Biochemist: A phenylalanine sits among aromatic neighbours on one strand of our target, a DUF3592 domain-containing protein from Cytophagales. What suits this surface?

The target is: MKNVHRYLPWILVFIAFFWLGWRYYKKEANKKMVEENYFFAVGKISNYGYRGTYRNYYLTYSFKVGDELYSKLTSIPYKLFPDCEYDFSICSDKEFWIAYEIGNPSNSLINLDIEIQGIEDPVPPKNLDGFR

The starting nanobody, numbered sequentially rather than by an antibody scheme, is: EVQLVESGGGLVQPGGSLRLSCAASDYRTSYTAMGWYRQAPGKGREFVAAISVNGNTLYADSVKGRFTISRDNSKNTVYLQMNSLRAEDTAVYYCAALTAREAYFSYWGQGTQVTVSS

Co-folded model of the target and the binder:
Amino acid sequence: MKNVHRYLPWILVFIAFFWLGWRYYKKEANKKMVEENYFFAVGKISNYGYRGTYRNYYLTYSFKVGDELYSKLTSIPYKLFPDCEYDFSICSDKEFWIAYEIGNPSNSLINLDIEIQGIEDPVPPKNLDGFR
Amino acid sequence: EVQLVESGGGLVQPGGSLRLSCAASDYRTSYTAMGWYRQAPGKGREFVAAISVNGNTLYADSVKGRFTISRDNSKNTVYLQMNSLRAEDTAVYYCAALTAREAYFSYWGQGTQVTVSS
């Protein structure tokens, strides 16, 4: 007579596989939704940190649409903004282009390659190349 | 001070066409999107259409397929081509714009009257 513990490792593997596939699909679908219908905004870094022993640096950026503030956490390369790790005040004034989905600003992308702080009327990008 | 100037409104019969224009008088301001709202008497302001600097367009369901928005970036001018006009399209049409730092429509024109009557 078989018992359920012989199948449990396989069941967990299939659940993990479908969950990873679903996460990837949802992330790409959300990105495509922004790419199809977006407006630009200016965003700032509101939090900077890392998770785990190494390697997984994150930042949270925020931007306003009207009077509403929106925030999103995104992963970043280790060497991006190393001064933020030592002193967040160095990074809190940095400004970047945001592309947000029209009608759903919680879904957004950021261009971390172009800093626009100090530019009062910055010229918008021509496309979403470099937005993540 | 008024930064957006609408033109092209008027009286038209049902099924007719009009083309609205909106010119931004402030050449230094980089608007990231421009669009149109309308307000009929006794009603709230209703979104009509918008176009981004990159050519992305958005239309209200009530005008989709009948209205076309376009933009002349060299002059900060937007156009609204309105075809197959109906009595329900009668309203004051307002041009609106936003900038990167004010990422909602916060700049408004004075409005132009569109009247569709038989």
């Amino acid at each position: 007579m078989k018992n359920v513990h012989r199948y449990l490792p396989w069941i967990l593997v299939f659940i993990a596989f479908f969950w990873l596939g679903w996460r990837y699909y949802k992330k790409e679908a959300n990105k495509k939704m922004v790419e199809e219908n977006y407006f630009f905004a200016v965003g700032k870094i509101s939090n900077y940190g890392y998770r785990g022993t190494y390697r997984n640096y994150y930042l949270t950026y925020s931007f306003k649409v009207g009077d509403e503030l929106y925030s999103k956490l995104t992963s970043i390369p280790y060497k991006l903004f190393p001064d933020c790790e030592y002193d967040f005040s160095i990074c809190s004034d940095k400004e970047f282009w945001i592309a947000y989905e029209i009608g759903n600003p919680s879904n957004s992308l950021i261009n971390l390659d172009i800093e626009i702080q100090g530019i009062e009327d910055p010229v918008p990008p021509k496309n979403l190349d470099g937005f993540r | 001070e008024v930064q957006l100037v609408e033109s092209g409104g008027g009286l038209v019969q049902p099924g007719g066409s009009l083309r609205l224009s909106c010119a931004a008088s402030d050449y230094r301001t980089s608007y990231t999107a421009m669009g149109w709202y309308r307000q009929a008497p006794g009603k709230g302001r209703e979104f009509v259409a918008a176009i981004s600097v990159n050519g992305n367009t958005l239309y209200a369901d009530s005008v989709k397929g009948r209205f076309t928005i376009s933009r002349d970036n060299s002059k900060n001018t937007v156009y609204l081509q309105m075809n197959s006009l109906r009595a329900e399209d009668t309203a004051v049409y307002y041009c609106a714009a936003l900038t990167a730092r004010e990422a909602y429509f916060s700049y408004w024109g004075q409005g132009t009257q569109v009247t569709v009557s038989s």

Structural biologist: Every structure and binding outcome here is computed, not measured. The starting nanobody, our initial baseline, has no reliable pose on the target.

Biochemist: Take Ser30Tyr/Ala100Asn, in the binder's CDR1 and CDR3, where no contacts can be assigned. In the model, does it tighten or loosen the complex?

Structural biologist: It loosens the modelled complex. The pose remains uncertain, so contacts cannot say why.

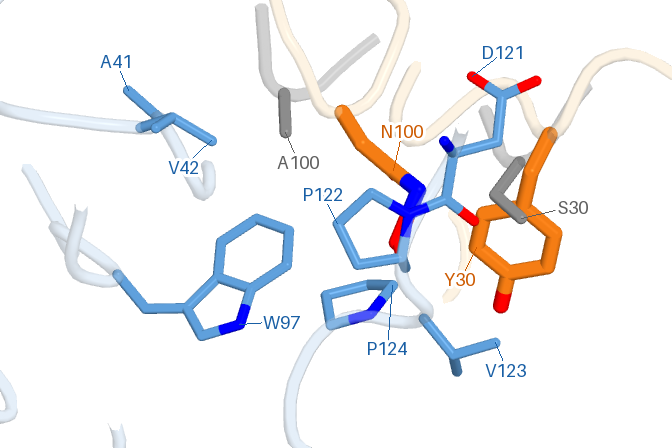
Ser30Tyr/Ala100Asn near target Trp97 and Asp121, with old side chains gray, new ones orange and target residues blue. The close-ups each come from a single predicted structure, whose polar contacts are dashed; the text goes by what most predictions agree on, which may be fewer bonds.

Biochemist: Is Ala33Ile/Ala103Gly, in the same unplaced loops, predicted to be the better binder?

Structural biologist: Yes, predicted better, and it becomes the baseline. A pose emerges with Ile33 against target Phe39 and Gly103 hydrogen-bonded, backbone to backbone, to target Gly66. Covering the aromatic ring plausibly helps, but neither substitution is tested alone.

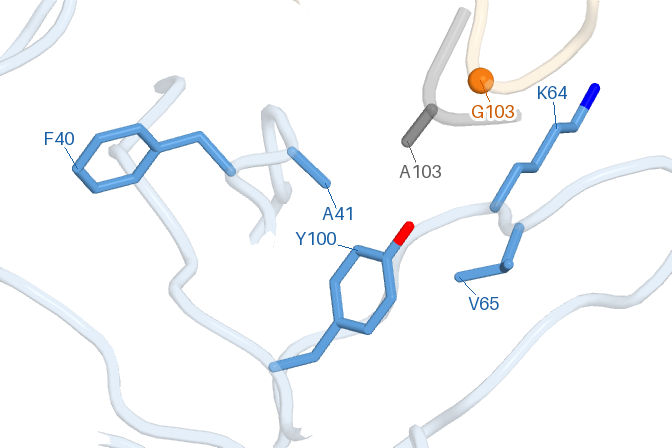
Ala103Gly near target Lys64 and Val65.

Biochemist: Gly103 has only that backbone bond. Does predicted binding survive Gly103Trp intact?

Structural biologist: Yes, and the prediction improves, so Trp103 is kept. It retains the bond and lies against target Lys64, Val65 and Gly66, probably burying more surface. Elsewhere, binder Thr57 gains a bond to target Asn37.

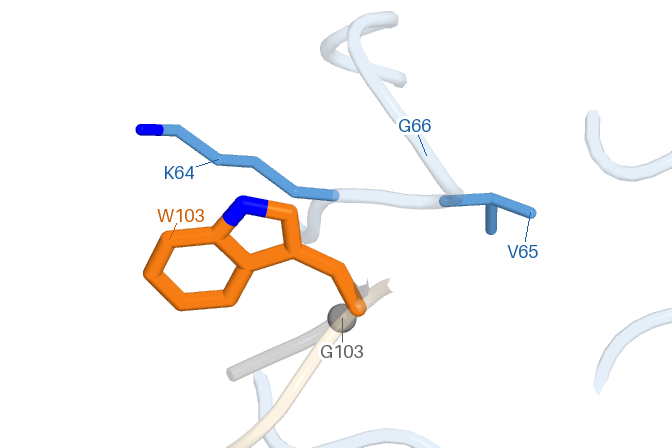
Gly103Trp beside target Lys64, Val65 and Gly66.

Biochemist: Binder Thr29 grazes target Asp121, and Ser52 in CDR2 rests on target Phe39. Would you expect Thr29Asp/Ser52Phe to loosen the hold?

Structural biologist: Yes, the predicted hold loosens greatly, leaving no dependable pose. Charge repulsion at 29 or crowding at 52 could be responsible.

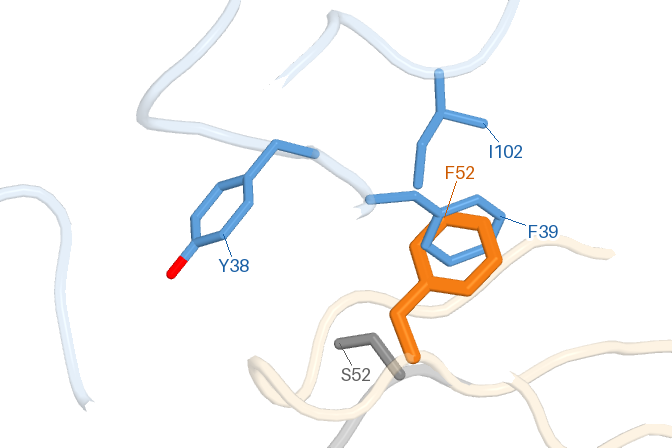
Ser52Phe, overlaid on the earlier pose, near target Tyr38, Phe39 and Ile102.

Biochemist: Asn56 in CDR2 touches target Asn37 and Tyr38, hydrogen-bonding to the latter's backbone. Does Asn56Val tighten or loosen the modelled complex?

Structural biologist: It loosens it sharply. Val56 meets target Phe39, the pose shifts, and binder Asn54 and Thr57 lose bonds to target Lys126 and Asn37. Valine's side chain cannot hydrogen-bond, so I infer that the amide anchors this loop.

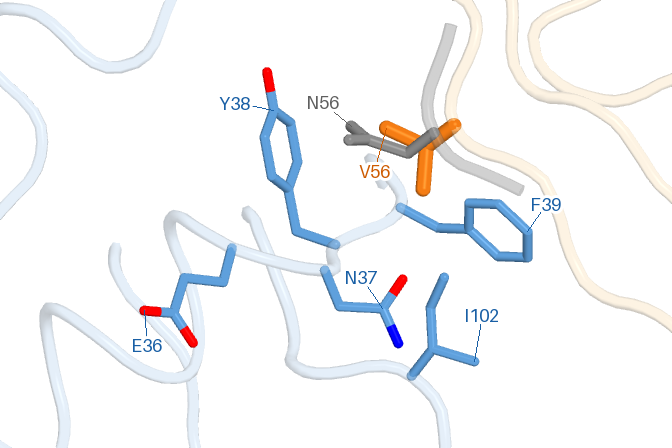
Asn56Val beside target Asn37, Tyr38 and Phe39.

Biochemist: Binder Ser30 bonds through its backbone to target Asp121, while Trp103 covers target Lys64 through Gly66. Is Ser30Arg/Trp103Gly predicted to bind better?

Structural biologist: No, predicted comparable, so the baseline stands. Arg30 adds a salt bridge to target Asp121 and contact with Val123, while Gly103 keeps only the backbone bond. The arginine's gains may offset the lost tryptophan packing.

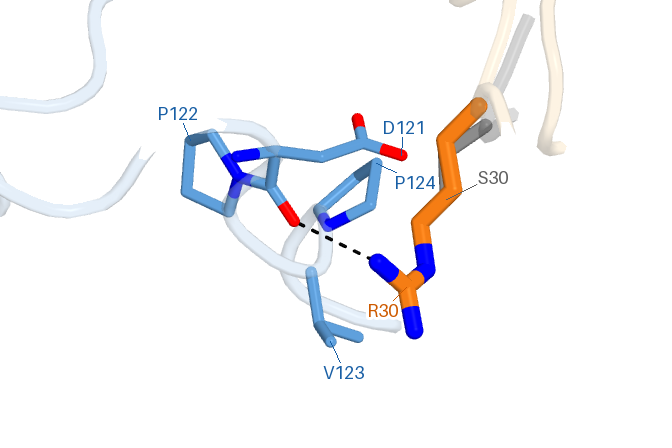
Ser30Arg near target Asp121 and Val123.

Biochemist: With Ser30 bonded to target Asp121 and Ile33 on target Phe39, does modelled binding survive Ser30Met/Ile33His?

Structural biologist: No, it weakens severely, and the mutant cannot be placed reliably. Polar histidine may suit the phenyl ring less than isoleucine does, though methionine could share the blame.

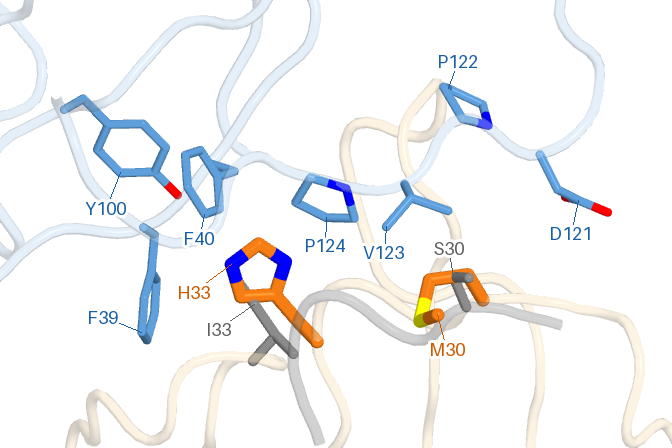
Ser30Met/Ile33His near target Phe39 and Asp121.

Biochemist: Would you expect Trp103Glu, replacing the ring against target Lys64 through Gly66, to loosen the hold?

Structural biologist: No, the predicted hold is about the same, and Trp103 stays. Glu103 keeps the backbone bond and touches target Lys64 and Gly66, while binder Tyr104 gains a bond to target Asp67. An aromatic ring seems unnecessary at 103.

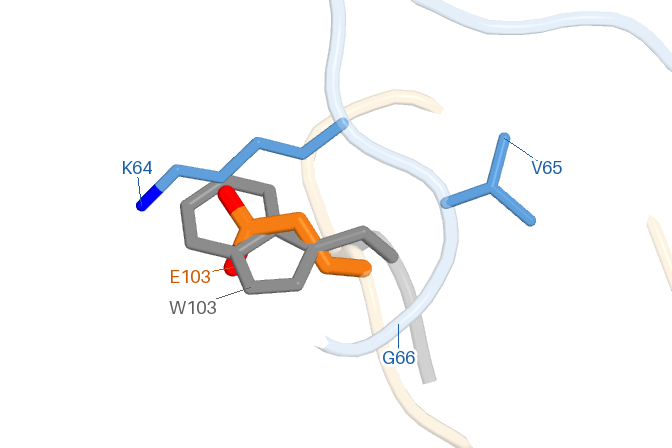
Trp103Glu beside target Lys64, Val65 and Gly66.

Biochemist: Thr29Val/Trp103Gly alters the residue skimming target Asp121 and removes that same ring. Is the modelled complex tighter or looser?

Structural biologist: Much looser, with no trustworthy pose. Gly103 supports a pose in other mutants, so suspicion falls on Val29, although contacts offer no explanation.

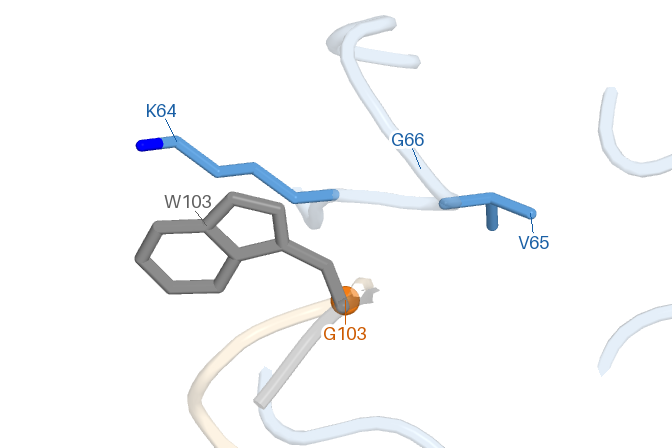
Trp103Gly beside target Lys64, Val65 and Gly66.

Biochemist: Arg28 in CDR1 hardly reaches target Asp121, and Ile51 in CDR2 just brushes target Phe39. Is Arg28Asp/Ile51Leu predicted to be better?

Structural biologist: No, predicted far worse, and the pose becomes uncertain. Such marginal contacts explain little. Asp28 might repel the target's aspartate, or Leu51 might disturb the nanobody's own packing.

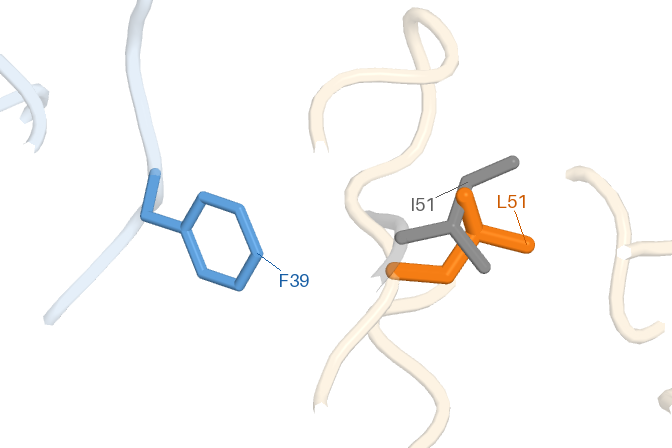
Ile51Leu near target Phe39.

Biochemist: Thr29 still skims target Asp121, and Trp103 still covers target Lys64 through Gly66. Does predicted binding survive Thr29Pro/Trp103Gly?

Structural biologist: Yes, and the prediction improves, making this the baseline. Pro29 meets target Val123, binder Ser30 adds a hydrogen bond to target Asp121, and Gly103 keeps its backbone bond. Only proline distinguishes this mutant from the earlier Ile33/Gly103 baseline, so it earns the credit, perhaps by stiffening CDR1.

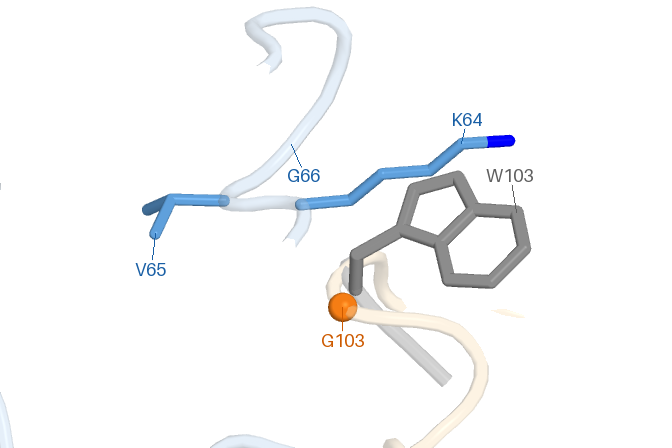
Trp103Gly with target Lys64, Val65 and Gly66.

Biochemist: Binder Thr32 now touches target Trp97 and Pro124, and binder Val53 also meets that proline. Would you expect Thr32Asn/Val53Tyr to loosen the hold?

Structural biologist: No, the predicted hold tightens, and both carry forward. Asn32 hydrogen-bonds to the backbone of target Phe40, while Tyr53 spreads over target Val123 and Pro124. Binder Pro29 leaves that valine. An amide suits an available backbone group and a ring suits a nonpolar patch, so either substitution could be helping.

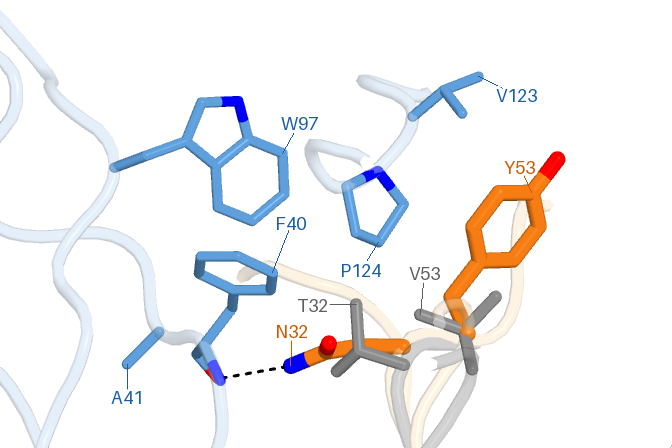
Thr32Asn/Val53Tyr near target Phe40, Trp97, Val123 and Pro124.

Biochemist: Pro29 now only grazes target Asp121, and binder Ala100 rests on target Trp97. Does Pro29Ser/Ala100Pro tighten or loosen the computed complex?

Structural biologist: It loosens it. Pro100 keeps target Trp97 and adds Pro122, and Ser29 remains peripheral, but binder Asn54 loses target Lys126. Either substitution could be reshaping a loop.

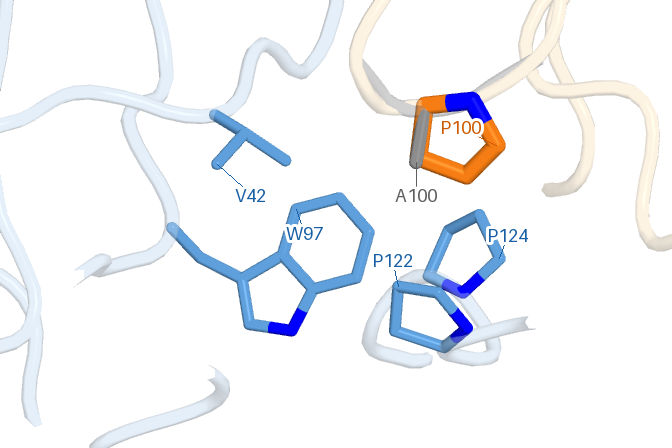
Ala100Pro near target Trp97 and Pro122.

Biochemist: Given that faint contact with target Asp121, is Pro29Gly alone predicted to bind better?

Structural biologist: No, predicted worse. Gly29 is equally peripheral, yet binder Ser30, Leu58 and Arg101 lose packing against target Val123, Phe39 and Glu95, respectively. That fits proline acting through loop shape.

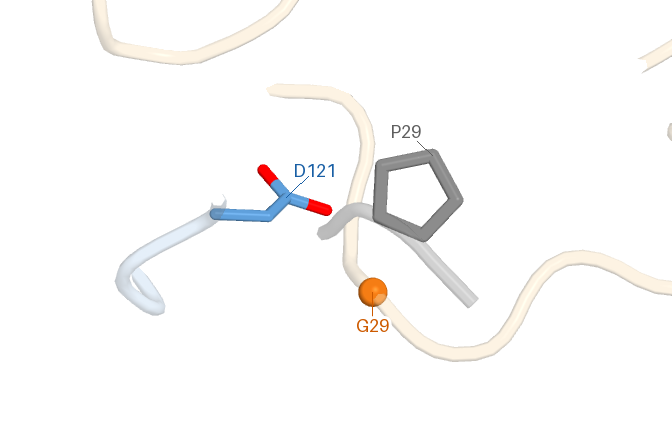
Pro29Gly near target Asp121.

Biochemist: Ile33 sits on target Phe39, and Gly103 bonds to target Gly66. Does modelled binding survive Ile33Phe/Gly103Ala intact?

Structural biologist: No, it weakens greatly. Phe33 also reaches target Phe40, and Ala103 touches target Lys64, but binder Ser30 and Asn54 lose bonds to target Asp121 and Lys126. Since 103 accepts larger residues in earlier mutants, I suspect Phe33 wedges the surfaces apart, though it is not tested alone.

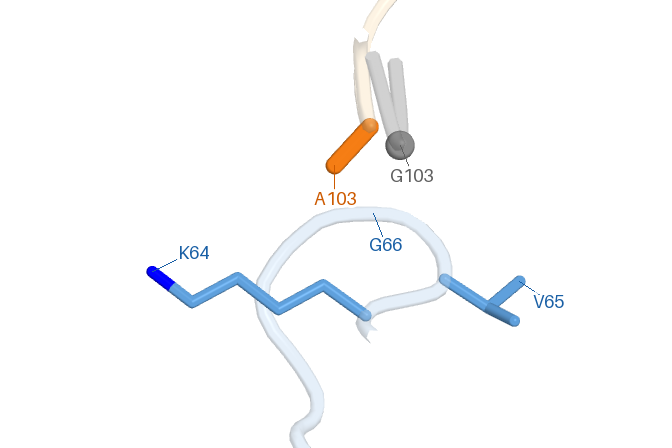
Gly103Ala beside target Lys64, Val65 and Gly66.

Biochemist: Which design comes out best overall?

Structural biologist: The one carrying Thr29Pro/Thr32Asn/Ala33Ile/Val53Tyr/Ala103Gly. It is predicted to bind far better than the start, with a confidently modelled interface.

Its sequence is: EVQLVESGGGLVQPGGSLRLSCAASDYRPSYNIMGWYRQAPGKGREFVAAISYNGNTLYADSVKGRFTISRDNSKNTVYLQMNSLRAEDTAVYYCAALTAREGYFSYWGQGTQVTVSS

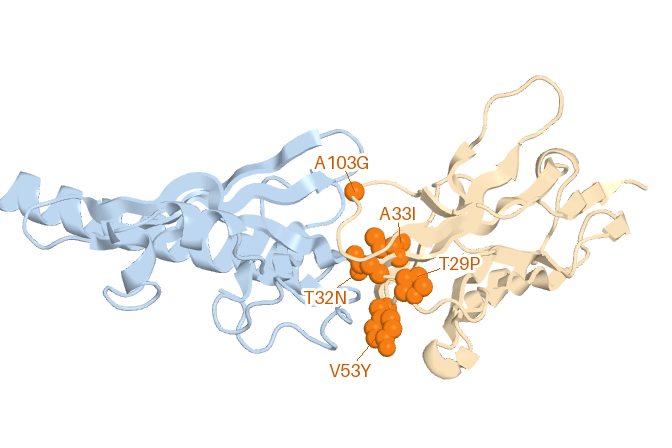
The final complex, with the target pale blue, the binder pale orange and side chains that differ from the start as orange spheres.

Biochemist: So what does this target want from a binder?

Structural biologist: The predictions favor surrounding target Phe39 with modest side chains: aliphatic Ile33 and Leu58, and small Ser52. They favor amides at binder 32, 54 and 56, bonding to the target backbone at Phe40, Lys126 and Tyr38. Binder Tyr53 covers target Val123 and Pro124, while Pro29 probably steadies CDR1.

In CDR3, Ala100 meets target Trp97, and Arg101, never varied, forms a salt bridge with target Glu95 and bonds to the target's loop backbone. Position 103 bonds to target Gly66 through its backbone and accepts quite different side chains.

The predictions disfavor valine at 56 and giving up proline at 29. On evidence from paired substitutions only, they also disfavor rings at 33 or 52 and acidic residues at 28 or 29. Extra local contact is a poor trade when hydrogen bonds elsewhere are lost.